# Editing a minibinder against a Pyrobaculum protein

The target is the Pyrobaculum protein annotated "Conserved within P. aerophilum".

Target sequence: MRKYVILLGIGGVGKTTLVYRLAGIVNPPAPTKRPGIYRVFAKGEWYYILDVPGQYVNDIVDTVSRIIHIFFDRALLVYDLTRADTLYALYEIAEKLCLYHKCLSAAEIWVVGNKRDLAARLGVEHKPDLSKLNAQRYVKISAIYDPLERLMELLP

Starting minibinder: MATREEVIEEVRRLAREALRAGGDVREEKDDIIFAYEMSAYGVDPHWSGPDDPEIRAKAEAIRRLPEDEREEIARAAREARRRVRR

Computed backbone of the complex, before any changes:
């Protein structure tokens, strides 16, 4: 039985890097602007991971509206710890999804603050308001540097 | 080049095969139906493991179809997957 995960967040936050790490993709193909769905074997189980790219919040919301019939076991709302605008984009995504749907229907919603390595170097870290995102967990990672086993803990 | 009708017929055949076989074969057939459904929504399927060039080519052909035909394919795939996953 396959488990379903969706990654949301505007461009530049490292979502695609995270997907490639989880999928074991060493030589990734040229970037595309279309959403991708990956079948990943991790922790003895199979996962579908939907990576929704979007430079604009409305593009992300539009894509999700087409697939709203899919129940996700976990939604990962990803932002860049060093960039407040990427966090504010998550608040806007969540608000707009609730306007068109009864909020994102997922078993669990986790917020992921990425680029922990950069945040440490710069001494900058933006903290989320989990209640605005209807999220149950907040996790800080480095998609580039954290060991794969730690990244796999993001999967349900 | 695949047509709407050819894709829908294949989706329904895969669903019948999945229901008849069960087990890992059901999951494999369901994976293919899901790849076609996602392609109809404009979502690229990235299956790890042995790629089937025929499935990839069909997924790309689906993305080029007019939106109304893609909607029909997606509806057929959703219906088929509901039966397989019951």
């Amino acid at each position: 039985m396959r488990k379903y995960v969706i990654l949301l967040g505007i461009g530049g936050v490292g979502k695609t890097t995270l997907v490639y790490r989880l999928a074991g993709i060493v030589n990734p193909p040229a970037p595309t602007k279309r959403p991708g769905i990956y079948r990943v074997f991790a922790k003895g189980e199979w996962y579908y991971i939907l990576d929704v790219p979007g430079q604009y919040v409305n593009d992300i919301v539009d894509t999700v509206s087409r697939i709203i019939h899919i129940f996700f076991d976990r939604a990962l709302l990803v932002y860049d710890l060093t960039r407040a605008d990427t966090l504010y984009a998550l608040y806007e995504i969540a608000e707009k999804l609730c306007l068109y749907h009864k909020c994102l229907s997922a078993a669990e919603i986790w917020v992921v603050g990425n680029k922990r390595d950069l945040a440490a170097r710069l001494g900058v870290e933006h903290k989320p308001d989990l209640s605005k995102l209807n999220a149950q967990r907040y996790v800080k990672i480095s998609a580039i540097y954290d060991p794969l086993e730690r990244l796999m803990e993001l999967l349900p | 080049m695949a047509t709407r009708e050819e894709v829908i017929e294949e989706v329904r055949r895969l669903a019948r095969e999945a229901l008849r076989a069960g087990g890992d074969v059901r999951e494999e057939k369901d994976d293919i139906i899901f790849a076609y459904e996602m392609s109809a929504y404009g979502v690229d399927p990235h299956w790890s493991g042995p790629d089937d060039p025929e499935i990839r080519a069909k997924a790309e052909a689906i993305r080029r179809l007019p939106e109304d035909e893609r909607e029909e394919i997606a509806r057929a795939a959703r219906e088929a997957r509901r039966r397989v996953r019951r």

Every structure and outcome here comes from computation rather than measurement.

## The second helix and its adjoining loop

Problem: The starting design is the first template, the running best on which each mutant is built. Its D31 forms salt bridges with target R2 and R39 and hydrogen-bonds to target Y48, while its R81 hydrogen-bonds to target Y4. How do D31L and R81A affect the modelled bound state?

Solution: It is greatly destabilised, and no reliable pose emerges. Losing the acid between the arginines is a plausible cause, though R81A may contribute.

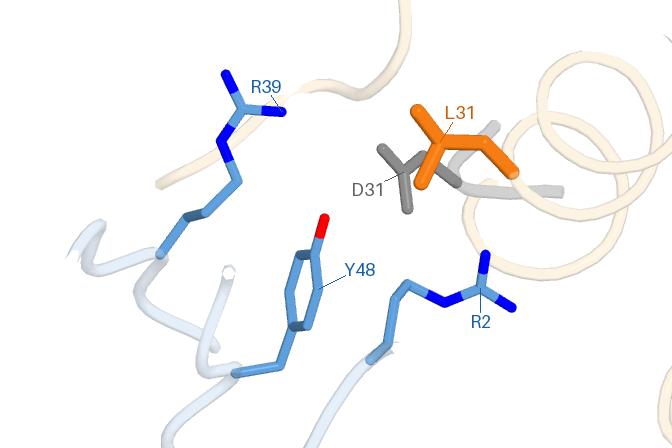
D31L beside target R2, R39 and Y48, with the old side chain gray, the new one orange and target residues blue. In every panel, a dashed line is a polar contact in that particular model; a bond that most other predictions lack is treated as absent in the text.

Problem: Binder G42 grazes target R34 and P35. Binder H46 rests on target G36 and Y38 and pairs its backbone with I37 and R39. Up, down or flat: predicted binding after G42S and H46S?

Solution: Sharply down, with no dependable placement. The loop may need glycine's flexibility, histidine's packing, or both.

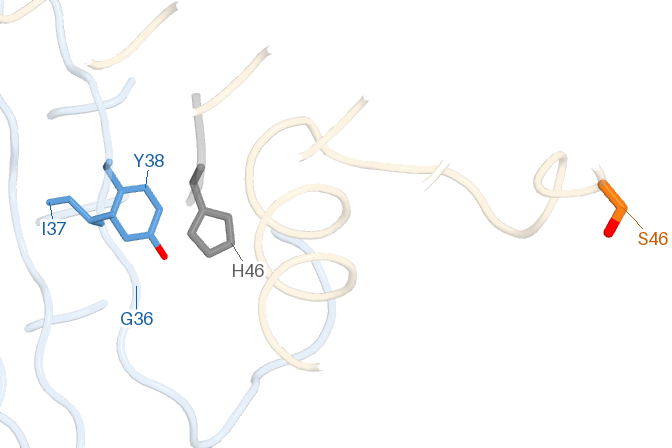
H46S, overlaid on the template's pose, with target G36, I37 and Y38.

Problem: Binder F34 lies against target Y4, I37, Y48 and I70. Would F34P be expected to mature affinity?

Solution: No, predicted affinity erodes. Proline reaches only target Y48, and new contacts elsewhere do not compensate. It probably underfills this hydrophobic patch and strains the helix.

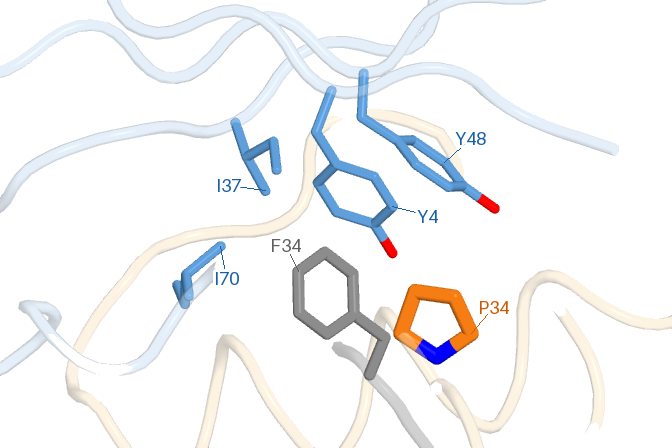
F34P with target Y4, I37, Y48 and I70.

Problem: Binder F34 occupies that same patch, and R78, on the fourth helix, leans on target H69. Do F34W and R78Y enhance predicted binding?

Solution: No, they greatly reduce it, leaving no trustworthy pose. Tryptophan may be too bulky, but its effect cannot be separated from R78Y's.

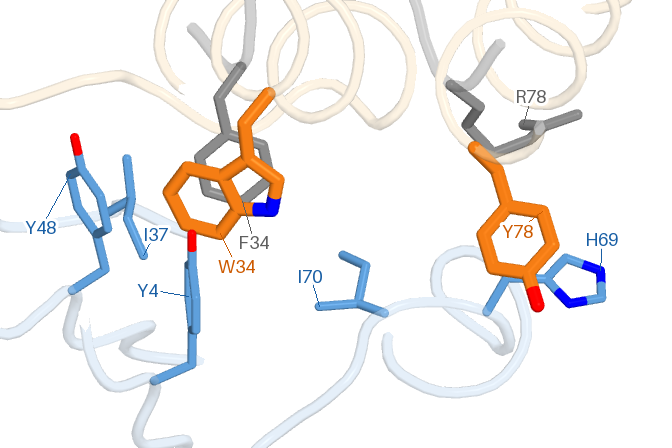
F34W and R78Y with target Y4, I37, Y48, H69 and I70.

## Around the edges of the interface

Problem: Binder E5 and S39, on the first and second helices, make no lasting target contact. Which way does predicted binding move with E5D and S39A?

Solution: Downward. Binder E37 loses its hydrogen bond to target H69, M38 its packing against target I37, and H46 its backbone bond to target R39. The contacts do not explain how these edits cause that.

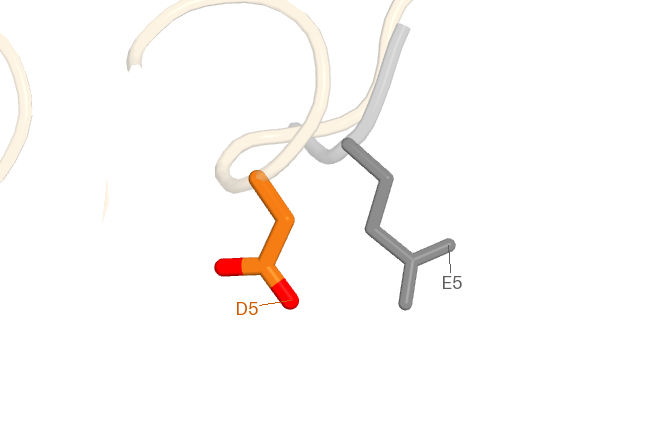
E5D, with no target residue close enough to draw.

Problem: Binder E37 hydrogen-bonds to target H69. In the binder's loop, D44 packs and forms a salt bridge with target R34, and pairs its backbone with P35 and I37. Is predicted binding worse or better with E37L and D44E?

Solution: Far worse, and the model cannot settle on a pose. Glutamate keeps the charge, so its length may upset the loop, or leucine may suit the histidine poorly.

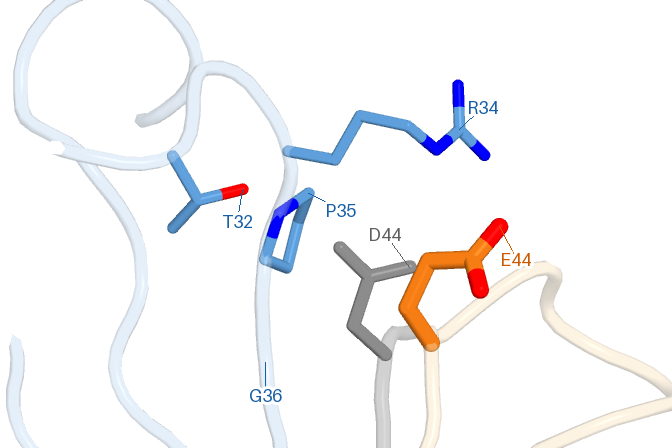
D44E with target T32, R34, P35 and G36.

Problem: Binder E37 bonds to target H69, while loop residue P45 just brushes target I37. How would you characterise the impact of E37Y and P45M on the modelled bound state?

Solution: It is destabilised. Binder Y37 packs against target I70 and M45 against target I37, but E27's salt bridge to target R2 and Y41's backbone hydrogen bond with target R66 disappear. The added bulk may shift the binder out of alignment.

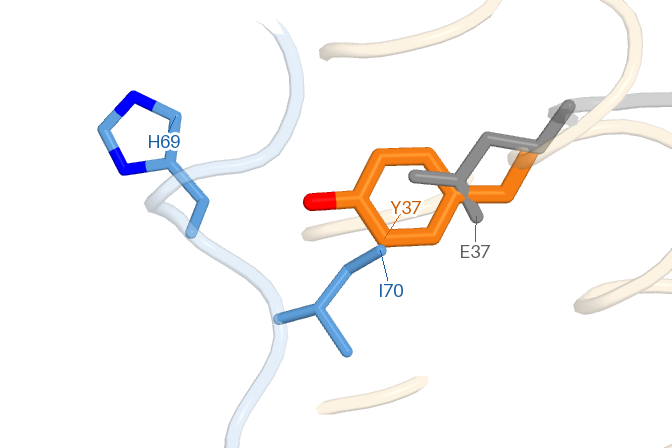
E37Y with target H69 and I70.

## The tyrosine patch and nearby arginines

Problem: Binder F34 spans target Y4, I37, Y48 and I70. Up, down or flat: predicted binding after F34L?

Solution: Up, and F34L joins the template. Leucine touches only target Y4 and Y48, but binder D30 gains packing and a salt bridge with target R2, and binder E27 gains a backbone hydrogen bond with it. Some hydrogen bonds to target H69 and R39 vanish. A somewhat smaller, helix-friendly hydrophobe probably lets the helix settle toward R2.

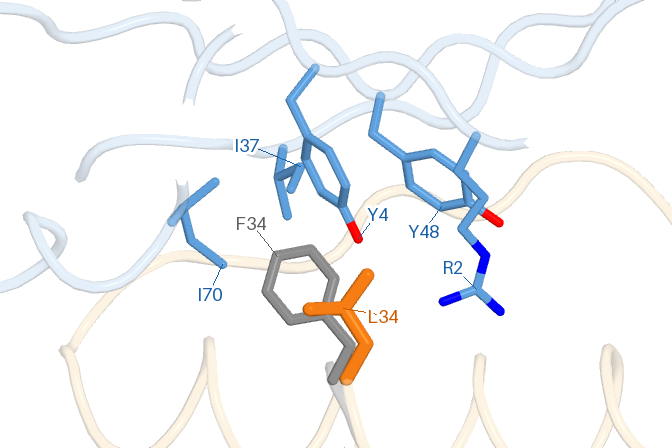
F34L with target R2, Y4, I37, Y48 and I70.

Problem: Binder L34 sits against target Y4 and Y48, while R83, on the fourth helix, has no steady partner on the target. Would L34F with R83E be predicted to mature affinity?

Solution: No, predicted affinity falls. Phenylalanine regains target I37, but binder E27 loses its backbone bond with target R2. This fits a preference for leucine, although R83E could also matter.

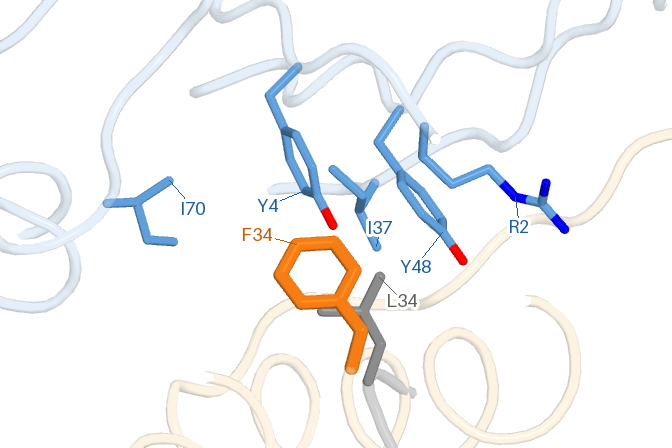
L34F with target R2, Y4, I37, Y48 and I70.

Problem: Binder D31 bridges target R2 and R39 and both packs and hydrogen-bonds with Y48. Further along the helix, binder Y41 touches target R66, I67 and H69, with a backbone hydrogen bond to R66. Do D31E and Y41F enhance predicted binding?

Solution: No, they reduce it severely. Binder E31 keeps the salt bridges and hydrogen bond, but F41 loses target R66 and D30 stops packing against target R2. The longer acid or the missing hydroxyl could be responsible, conservative as both edits look.

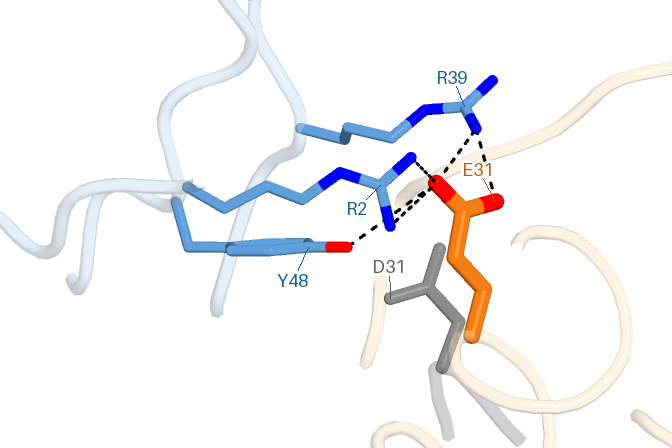
D31E with target R2, R39 and Y48.

Problem: Binder L34 contacts target Y4 and Y48. In which direction does L34K move predicted binding?

Solution: Steeply downward, with no credible pose. Lysine likely pays for burying a charge against the tyrosines, close to the target's positive R2.

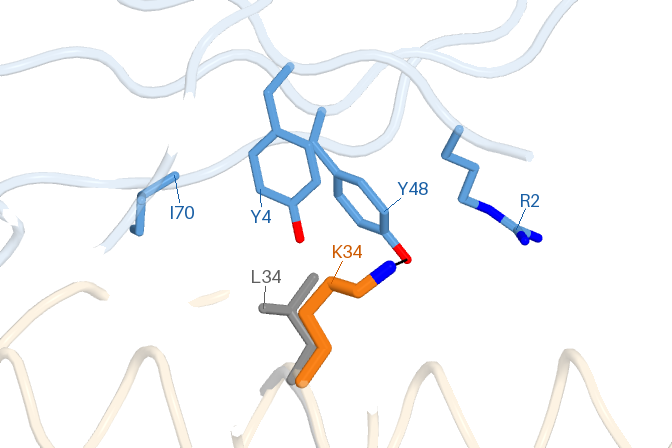
L34K with target R2, Y4, Y48 and I70.

## The loop along the target's strand

Problem: In the binder's loop, W47 covers target I37, R39 and Y48, and S48 only skims target R39. Is predicted binding worse or better with W47F and S48P?

Solution: Better, and both edits enter the template. Binder F47 keeps those partners and adds target Y38, to which binder H46 now hydrogen-bonds. P48 makes no steady contact. The smaller ring may fit more neatly, or proline may stiffen the loop in a useful shape.

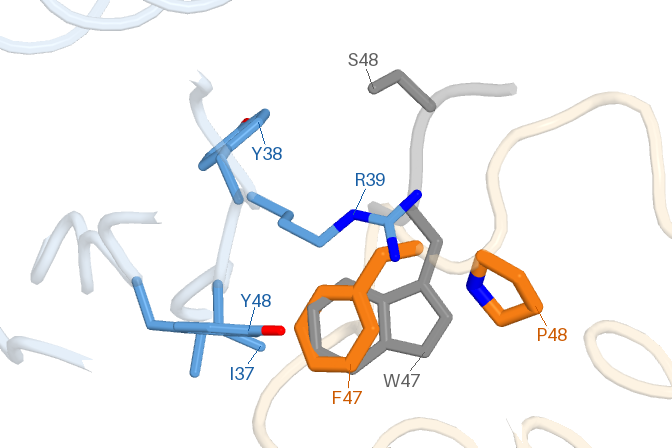
W47F and S48P with target I37, Y38, R39 and Y48.

Problem: Binder L34 meets target Y4 and Y48, and loop residue V43 nestles against target P35, G36 and I37. What do L34T and V43M do to the modelled bound state?

Solution: They strongly destabilise it. Binder T34 keeps only target Y48, M43 trades target I37 for L50, and D30 lets go of target R2. Threonine may be too small and polar, or methionine too long.

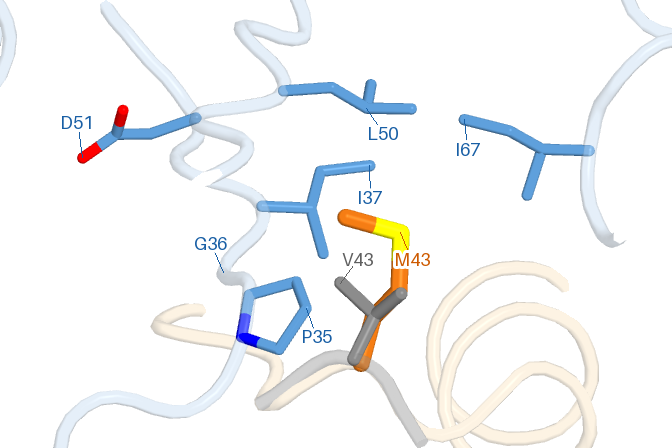
V43M with target P35, G36, I37, L50, D51 and I67.

## Charged flanks and hydrophobic centre

Problem: Binder D30 packs and forms a salt bridge with target R2. On the third helix, binder R63 lies against target R34, a like charge. Up, down or flat: predicted binding after D30E and R63F?

Solution: Up, so the template takes both edits. Binder E30 keeps the salt bridge and F63 packs against target R34, though binder D44 loses its salt bridge there. Relief of charge repulsion is a plausible reason, but neither edit is tested alone.

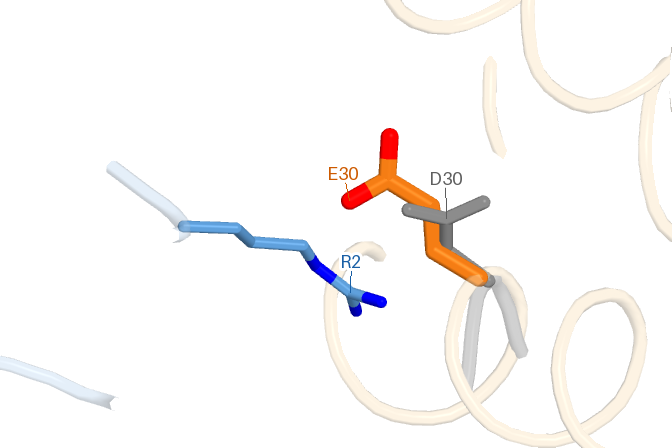
D30E with target R2.

Problem: Binder D31 still engages target R2, R39 and Y48, while E60, on the third helix, has no persistent target contact. Would D31L with E60Q be expected to mature affinity?

Solution: No, computed affinity erodes. Binder L31 packs against target R39 and Y48 without the salt bridges or hydrogen bond, and Q60 remains unengaged. Packing seems a poor substitute for the acid.

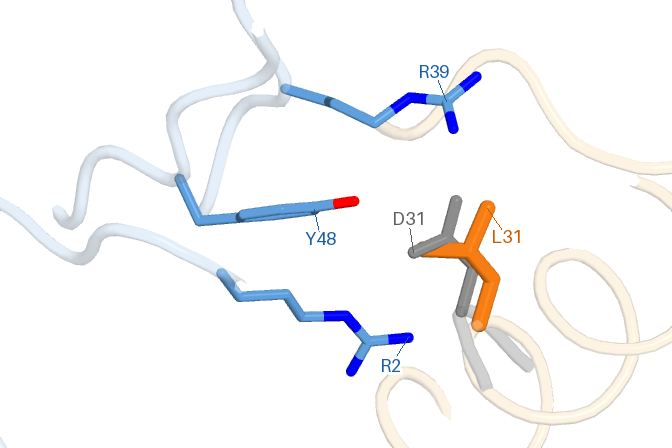
D31L with target R2, R39 and Y48.

Problem: Binder L34 rests on target Y4 and Y48, and V43 on target P35, G36, I37 and L50. Do L34Y and V43N enhance predicted binding?

Solution: No, it drops heavily, and no reliable pose remains. Tyrosine may crowd its patch, while asparagine brings a polar group into a nonpolar site.

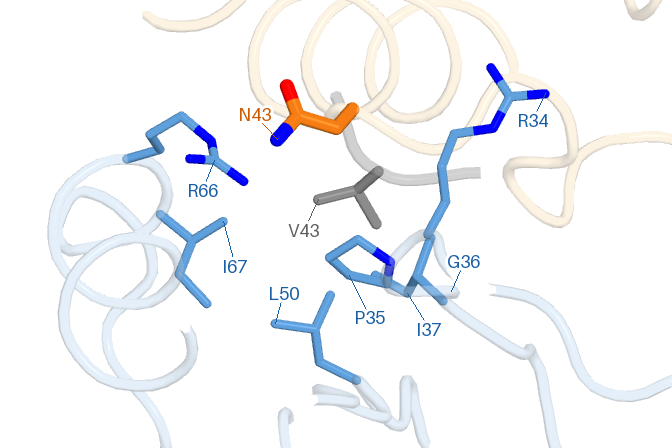
V43N, overlaid on the template's pose, with target R34, P35, G36, I37, L50, R66 and I67.

## What this target wants

The best design carries D30E, F34L, W47F, S48P and R63F. It is predicted to bind far better than the start, with a confidently modelled interface.

Final sequence: MATREEVIEEVRRLAREALRAGGDVREEKEDIILAYEMSAYGVDPHFPGPDDPEIRAKAEAIFRLPEDEREEIARAAREARRRVRR

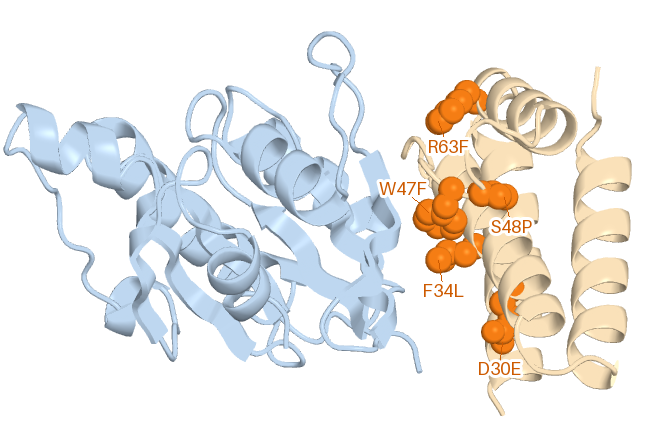
The final complex, with the target pale blue, the binder pale orange and side chains that differ from the start as orange spheres.

On the binder's second helix, the predictions favor acids at 27, 30 and 31 facing target R2, with D31 also reaching target R39 and Y48. They favor a medium-sized hydrophobe at binder position 34, against target Y4 and Y48, where leucine is the only gain shown by a lone edit. Binder M38 and Y41 extend the contact to target I37 and the stretch from R66 to I70.

In the binder's loop, the favored arrangement has a compact, nonpolar V43, backbone pairing from D44 and H46 to target I37, and an aromatic F47 followed by proline. Opposite target R34, it has an uncharged ring at binder position 63. The support for these comes from contacts and paired edits, so it is less certain.

The predictions argue against proline or lysine at binder position 34. More tentatively, they discourage large rings or threonine there, and replacing binder D31, Y41, V43, D44 or H46, even with a close chemical relative.